# Fitting an antibody Fv to a YhgA-like transposase

The surface we are looking at belongs to a YhgA-like transposase from Gammaproteobacteria. Our binder, an antibody Fv, covers a helix, the loop that follows it, and neighbouring strands and loops, where hydrophobic side chains lie among charged ones.

Here is the target: MPDKDIIGKETIRRLAADIALYLLELPIDPDSPVILPTEHQRVEDRRADLVVQLREKGGEPFILHVEIQNNNDSTMAFRMLRYRTDILLAHPGLPLRQYLIYIGAEPLTVTSRIIW

And here is the starting Fv: VH: QVQLVESGGGVVRPGRSLRLSCAASGFTFSSHSMNWVRQAPGKGLEWVAYIRFDGSTKYYRDSVKGRFTISRDDSKNTLYLQMNSLRTEDTAVYYCARKVVYYDRSLTPLSRLDVWGLGTTVTVSS VL: DIVMTQSPLSLSVTPGEPASISCRSSQSLAGLLGIIFLDWYLQKPGHSPQLLIYLVSKRFSGVPDRFSGSGSGTEYTLKISRVEAEDVGVYYCMQSLELTLTFGQGTKLEIK

Modelled complex:
Amino acid sequence: MPDKDIIGKETIRRLAADIALYLLELPIDPDSPVILPTEHQRVEDRRADLVVQLREKGGEPFILHVEIQNNNDSTMAFRMLRYRTDILLAHPGLPLRQYLIYIGAEPLTVTSRIIW
Amino acid sequence: QVQLVESGGGVVRPGRSLRLSCAASGFTFSSHSMNWVRQAPGKGLEWVAYIRFDGSTKYYRDSVKGRFTISRDDSKNTLYLQMNSLRTEDTAVYYCARKVVYYDRSLTPLSRLDVWGLGTTVTVSS
Amino acid sequence: DIVMTQSPLSLSVTPGEPASISCRSSQSLAGLLGIIFLDWYLQKPGHSPQLLIYLVSKRFSGVPDRFSGSGSGTEYTLKISRVEAEDVGVYYCMQSLELTLTFGQGTKLEIK
Repeated sequence: MPDKDIIGKETIRRLAADIALYLLELPIDPDSPVILPTEHQRVEDRRADLVVQLREKGGEPFILHVEIQNNNDSTMAFRMLRYRTDILLAHPGLPLRQYLIYIGAEPLTVTSRIIW
Repeated sequence: QVQLVESGGGVVRPGRSLRLSCAASGFTFSSHSMNWVRQAPGKGLEWVAYIRFDGSTKYYRDSVKGRFTISRDDSKNTLYLQMNSLRTEDTAVYYCARKVVYYDRSLTPLSRLDVWGLGTTVTVSS
Repeated sequence: DIVMTQSPLSLSVTPGEPASISCRSSQSLAGLLGIIFLDWYLQKPGHSPQLLIYLVSKRFSGVPDRFSGSGSGTEYTLKISRVEAEDVGVYYCMQSLELTLTFGQGTKLEIK
């Protein structure tokens, strides 16, 4: 149980770092990801919902919330707002940066990046 | 259809300033990070500056830091490079280049400079 | 800064014959999930650069299949299986692992 959780957590840290660095172009320290114990992480084919603590090189910690979606869900704006409220209440004192990313059908491309 | 067109180059004396523009068309400019790359006569390509798609992050090569400022105006679909305190070693053709970022099926981010402008020439001489 | 070193710096090839260009990086270009951020560009005489190959081996749209890329770690190779007259120009490798991009010195390809 603990060993499986550690392996899964390391994969989430690496994915979060790669998304932040290369998709979102945030200059984070690649060794900074910290899994937040009270947050759920989901990674599926062409979809992700990640909430992790990161730090930019030379900067202070912040929370990154990334939603990667492959469909146009009209409720996503309200869900992002609800997530924002829940995350800020659970982790007071840390800045929160949220991104909602839609992946296009062909080619598989980022069609929009929404910064909250 | 996708196009980048630079302008604002010219001949100036050392210590003067120039402002380069890069007009973008045929794509959603505000979705792309942008770069300036230069090439001195008879020399190779040299990266100059980067600006993130939302303008929040800028980077410069060391030799231009403090003298050059990259900026963007998304309402005009235009990228800028303000070049102050120009030196003879800044003589080059200046290109703007678009960064494209996308995911494949495995959530692997893929990025590249897929579109380049035609360039604008800056000559700094006394 | 990641230093990119190309060899040879100049190459003269008989039409129809193969060509090979090497690029070495001062450090690994692999991201945390193993993606290698190495691209190849061609600048034809009198033109702006154009993308040929991205992520080591992926050909950009419209690039003929006689162009291929390979490599890992710090060593990368661009190959042209049969050089044609339209292939003349200067070839550059570039790393995009960091947002502060760096290019190799360039390899000038000429026809004998």

The structures and binding effects we discuss, however plausible, are computed rather than measured. Numbering is sequential along each chain. Binder residues carry VH or VL, and unprefixed residues are the target's. We compare each mutant with the parent sequence, meaning the best design so far.

## 1. VH D104W and VL L33Y

Within the binder, VH D104W with VL L33Y decreases predicted affinity. In the parent sequence, VH D104 only grazes L108, while VL L33 rests against R14, L15 and D18 on the helix. Both mutations add bulk, but the mutant cannot be placed reliably, so we cannot say which is responsible.

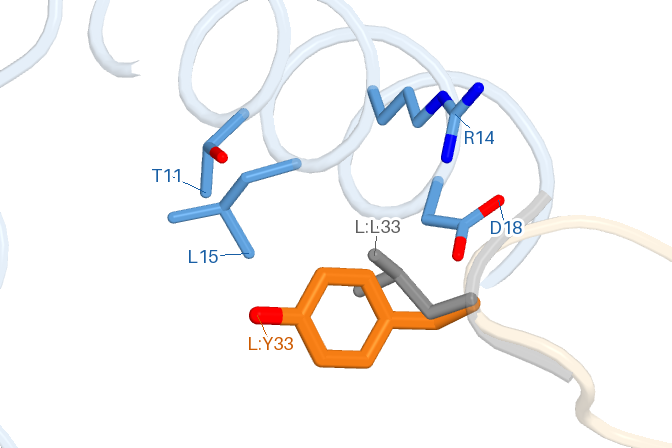
VL L33Y is overlaid on the parent pose near T11, R14, L15 and D18, with the old side chain gray, the new orange and target residues blue. Dashes in these pictures mark polar contacts in a single prediction; the text follows the consensus of the predictions, so the two can differ.

## 2. VH Y103K and VL L99S

The mutant carrying VH Y103K and VL L99S is predicted to bind about equally well. VH Y103, in CDR-H3, lies against hydrophobic L23, I68 and I103, whereas lysine merely brushes Q98 and Y99. VL S99 loses the leucine's contact with E25. The whole pose changes, however, so this does not show that the hydrophobic patch accepts a charge. We keep the parent sequence.

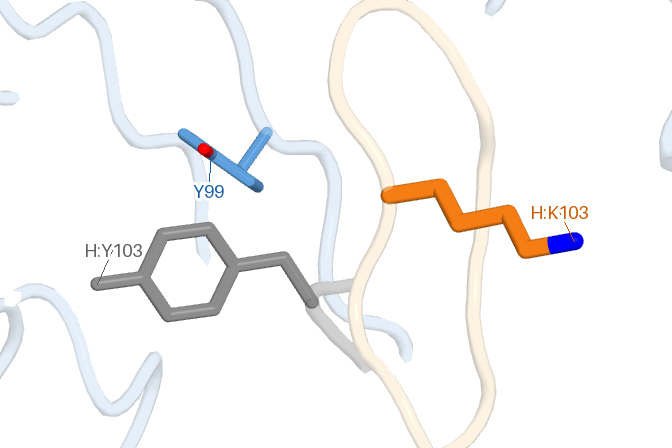
VH Y103K appears near Y99, with the old binder laid onto the new pose.

## 3. VL G31S and VL L99W

If we introduce VL G31S and VL L99W, the computed verdict is improvement. In CDR-L1, serine makes a hydrogen bond to D18, which glycine hardly reaches. In CDR-L3, tryptophan spreads across L21, E25, L26 and P27, where leucine meets only E25. Either the hydroxyl or the broad ring could outweigh some packing lost elsewhere. Both mutations enter the parent sequence.

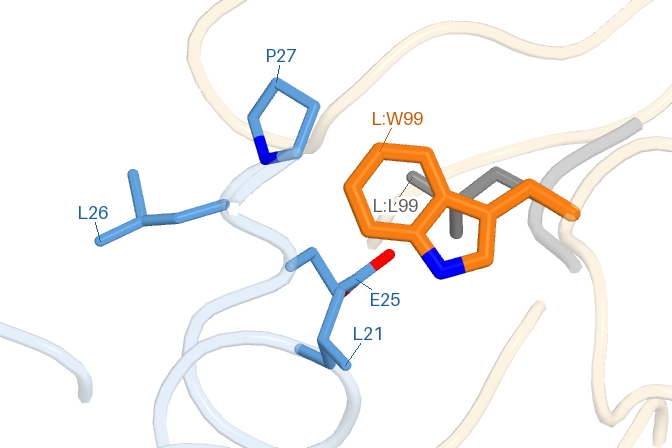
VL L99W is shown with L21, E25, L26 and P27.

## 4. VH Y103F and VH R105S

In the modelled complex, VH Y103F with VH R105S is affinity-neutral. Phenylalanine keeps the hydrophobic patch and the backbone hydrogen bond to L108, suggesting that the tyrosine hydroxyl is dispensable. Serine gives up a salt bridge to D45 but removes a positive charge near R46, and those effects may cancel. We retain neither mutation.

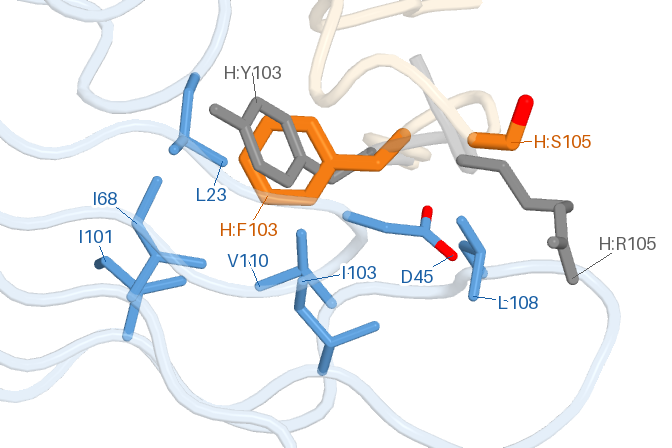
VH Y103F and VH R105S appear with L23, D45, I68, I103 and L108.

## 5. VH F53L and VH D104L

Together, VH F53L and VH D104L sharply decrease predicted affinity. The VH F53 ring, in CDR-H2, normally lies against R113, and leucine may be a poorer partner for arginine's flat, charged group. VH D104 has little target contact but might support its own loop. Without a dependable pose, both ideas remain guesses.

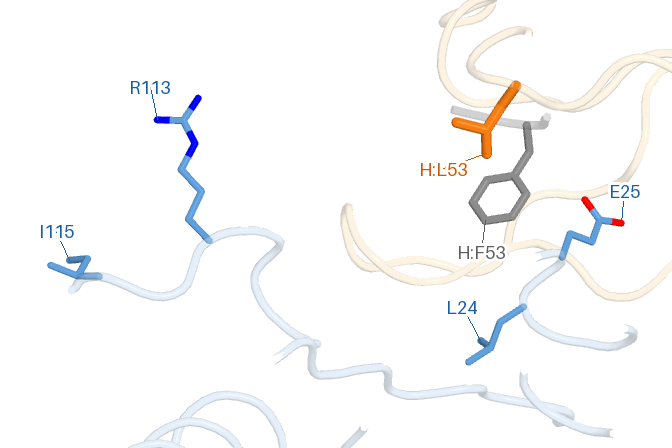
VH F53L is shown with L24, E25, R113 and I115.

## 6. VH T57I and VH R105S

The mutant with VH T57I and VH R105S is expected to bind about as well as the parent sequence. Isoleucine in CDR-H2 settles against L26 and P27, where threonine only skims the proline. Serine again forfeits the D45 salt bridge. The exchange brings no clear gain, so the parent sequence stands.

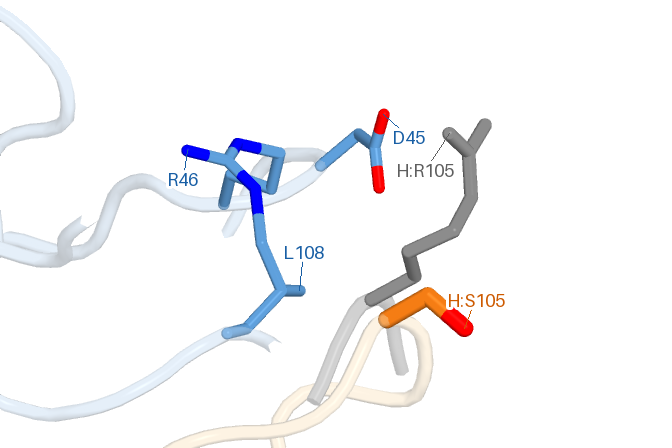
VH R105S appears beside D45, R46 and L108.

## 7. VH T57I and VH Y103L

If we introduce VH T57I and VH Y103L, the prediction is a large improvement. Isoleucine again meets P27. Leucine nestles among L23, I68, I103 and L108 and preserves the backbone hydrogen bond, while VH L107 gains contact with R47 and A48.

Since VH T57I brings no gain in the previous pairing, we may suspect that the compact leucine lets CDR-H3 seat better, though neither mutation is tested alone. We carry both forward.

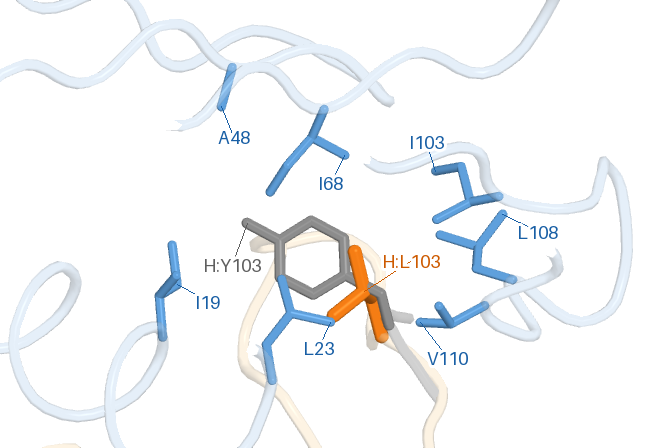
VH Y103L is shown among I19, L23, A48, I68, I103, L108 and V110.

## 8. VH S33K and VH F53Y

For the modelled complex, VH S33K with VH F53Y is strongly affinity-reducing. Lysine near E25 sounds attractive, yet it replaces the CDR-H1 serine's hydrogen bond with simple packing, and VH R52 loses its hold on E25 too. Tyrosine leaves R113 and only brushes V110. Crowding around E25 is a plausible cause, but we cannot separate the mutations.

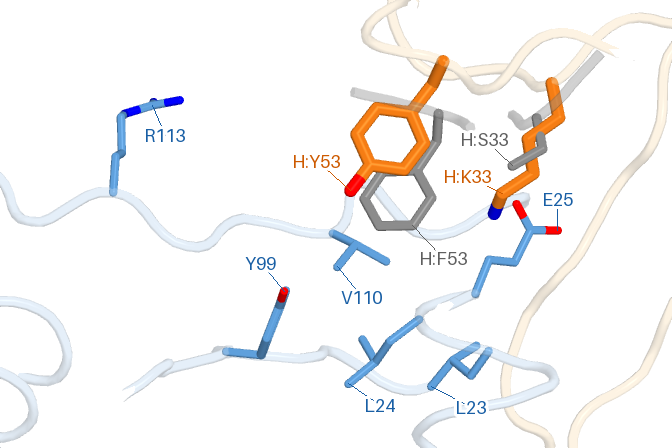
VH S33K and VH F53Y appear with L24, E25, V110 and R113.

## 9. VH V101N and VH R105S

Within CDR-H3, VH V101N with VH R105S lowers predicted affinity. Valine touches L23 and V110 and pairs its backbone with that of V110. Asparagine instead hydrogen-bonds to E25 and the backbones of Y22 and L23, while serine trades the D45 salt bridge for a backbone bond with R46. These gains apparently cannot repay the lost contacts, which include those of VH S31 and VH F53 with R113.

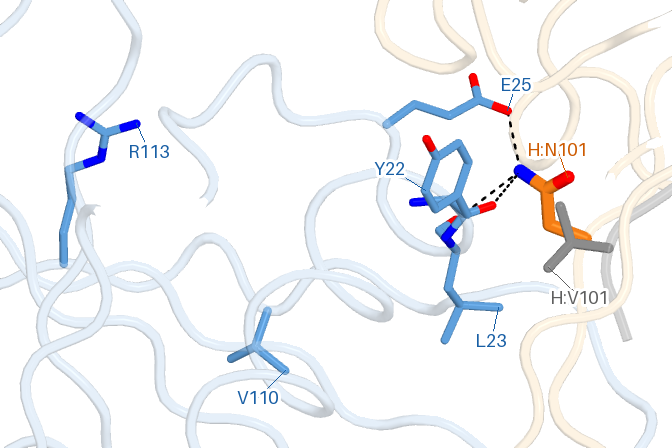
VH V101N is shown with Y22, L23, E25, V110 and R113.

## 10. VH D54T and VH L107P

The mutant combining VH D54T and VH L107P is computed to bind about equally. Threonine loosens the contact with I115. Proline keeps leucine's packing against R47 and A48 and exchanges R46 for I68, so another nonpolar side chain seems acceptable here. The parent sequence stays.

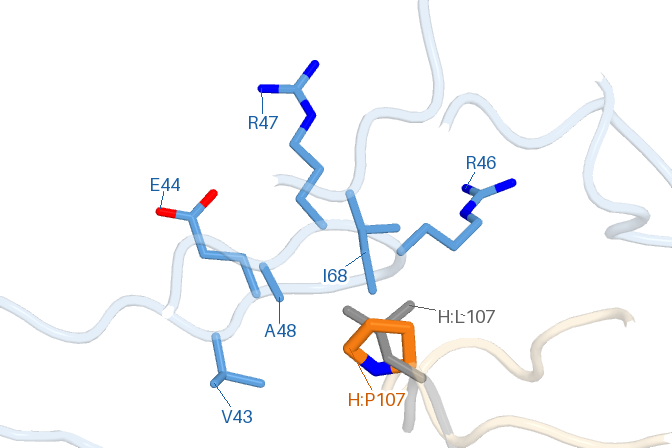
VH L107P appears among V43, E44, R46, R47, A48 and I68.

## 11. VH F53Y and VH L107G

With VH F53Y and VH L107G, the predicted verdict is impairment. This time tyrosine stays against R113 and adds a hydrogen bond to the L24 backbone. Glycine, lacking a side chain, abandons R46, R47 and A48 and may make CDR-H3 floppier, so it is the likelier cause.

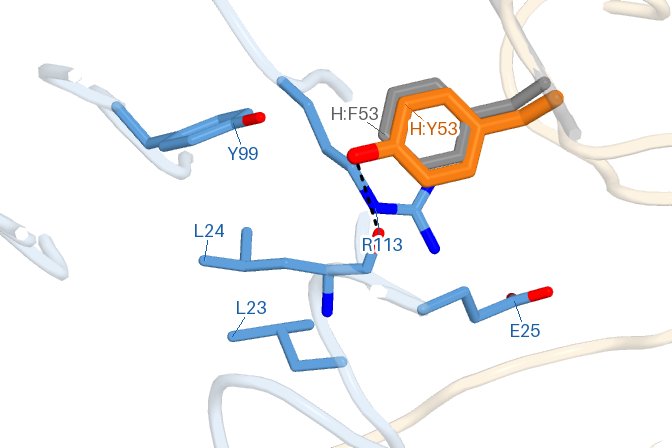
VH F53Y is shown with L23, L24, E25, Y99 and R113.

## 12. VH Y102W and VL L33F

In the computed complex, VH Y102W with VL L33F is affinity-neutral. Tryptophan only grazes T109, where tyrosine sits closely. Phenylalanine preserves the leucine's helix contacts and adds T11, so an aromatic ring can evidently fit here. Neither mutation is kept.

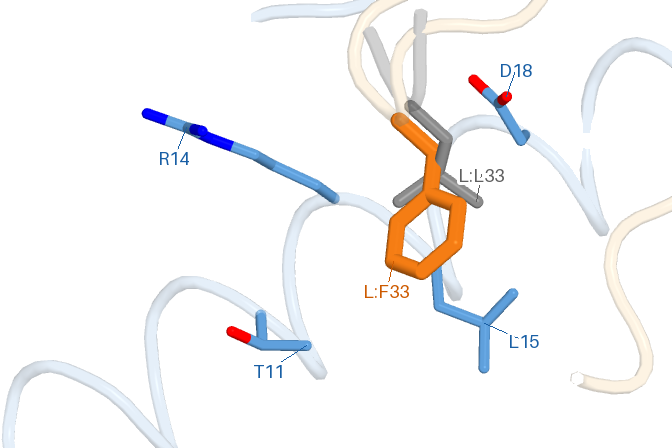
VL L33F appears with T11, R14, L15 and D18.

## 13. VH R52H and VH D104W

Pairing VH R52H with VH D104W greatly decreases expected affinity. VH R52 hydrogen-bonds to Y99 and the backbones of L24 and E25, a span that histidine probably cannot cover. No trustworthy pose emerges, as with the other mutants that replace VH D104, so either mutation could be at fault.

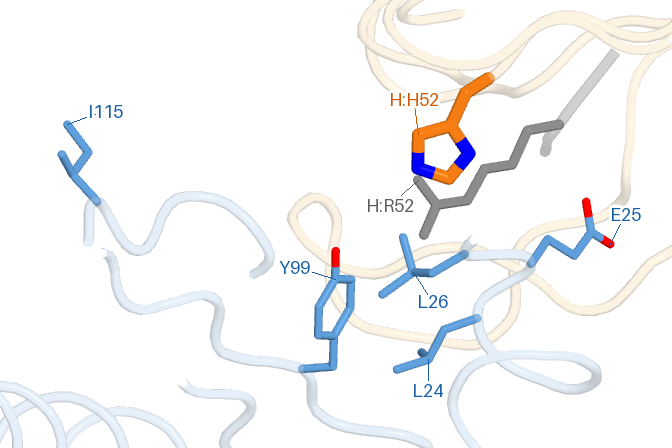
VH R52H is shown with L24, E25, L26, Y99 and I115.

## 14. VH S33D and VH L103R

The mutant bearing VH S33D and VH L103R is predicted to bind far worse. Aspartate would put a negative charge where serine bonds to E25, and arginine would push a positive one into the patch around L23, I68 and I103. Both look unfavorable, but this is inference, because the mutant has no reliable pose.

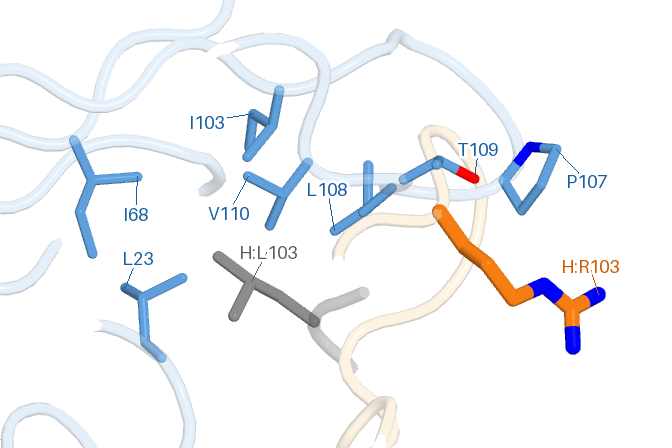
VH L103R is overlaid on the parent pose near L23, I68, I103 and L108.

## The best design

Mutant 7 is our best design, predicted to bind far better than the start. It carries VH T57I, VH Y103L, VL G31S and VL L99W.

Its sequence is: VH: QVQLVESGGGVVRPGRSLRLSCAASGFTFSSHSMNWVRQAPGKGLEWVAYIRFDGSIKYYRDSVKGRFTISRDDSKNTLYLQMNSLRTEDTAVYYCARKVVYLDRSLTPLSRLDVWGLGTTVTVSS VL: DIVMTQSPLSLSVTPGEPASISCRSSQSLASLLGIIFLDWYLQKPGHSPQLLIYLVSKRFSGVPDRFSGSGSGTEYTLKISRVEAEDVGVYYCMQSLEWTLTFGQGTKLEIK

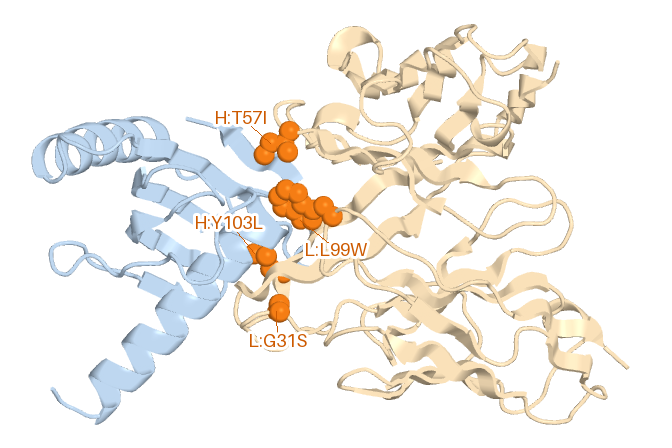
The final complex shows the target in pale blue and the binder in pale orange, with side chains that differ from the start as orange spheres.

## What this target wants

The predictions favor nonpolar side chains at the main CDR-H3 contacts: compact VH L103 in the patch around L23, I68 and I103, VH V101 against V110, and leucine or proline at VH 107 against R47 and A48. Around E25 they favor polar partners, with hydrogen bonds from VH S33, VH Y50 and VH R52 and a salt bridge from VH K99.

Nearby, the favored design sets broad VL W99 and VH I57 against P27, and an aromatic ring at VH 53 against R113. Along the helix, small, polar VL S31 bonds to D18, beside leucine or phenylalanine at VL 33.

Because the mutations come in pairs, the warnings are tentative. The predictions argue against a charge at VH 33 or in the hydrophobic patch, a polar residue at VH 101, a shorter one at VH 52, and glycine at VH 107. They also disfavor bulky hydrophobic replacements for VH D104, although its slight contact with the target does not tell us why.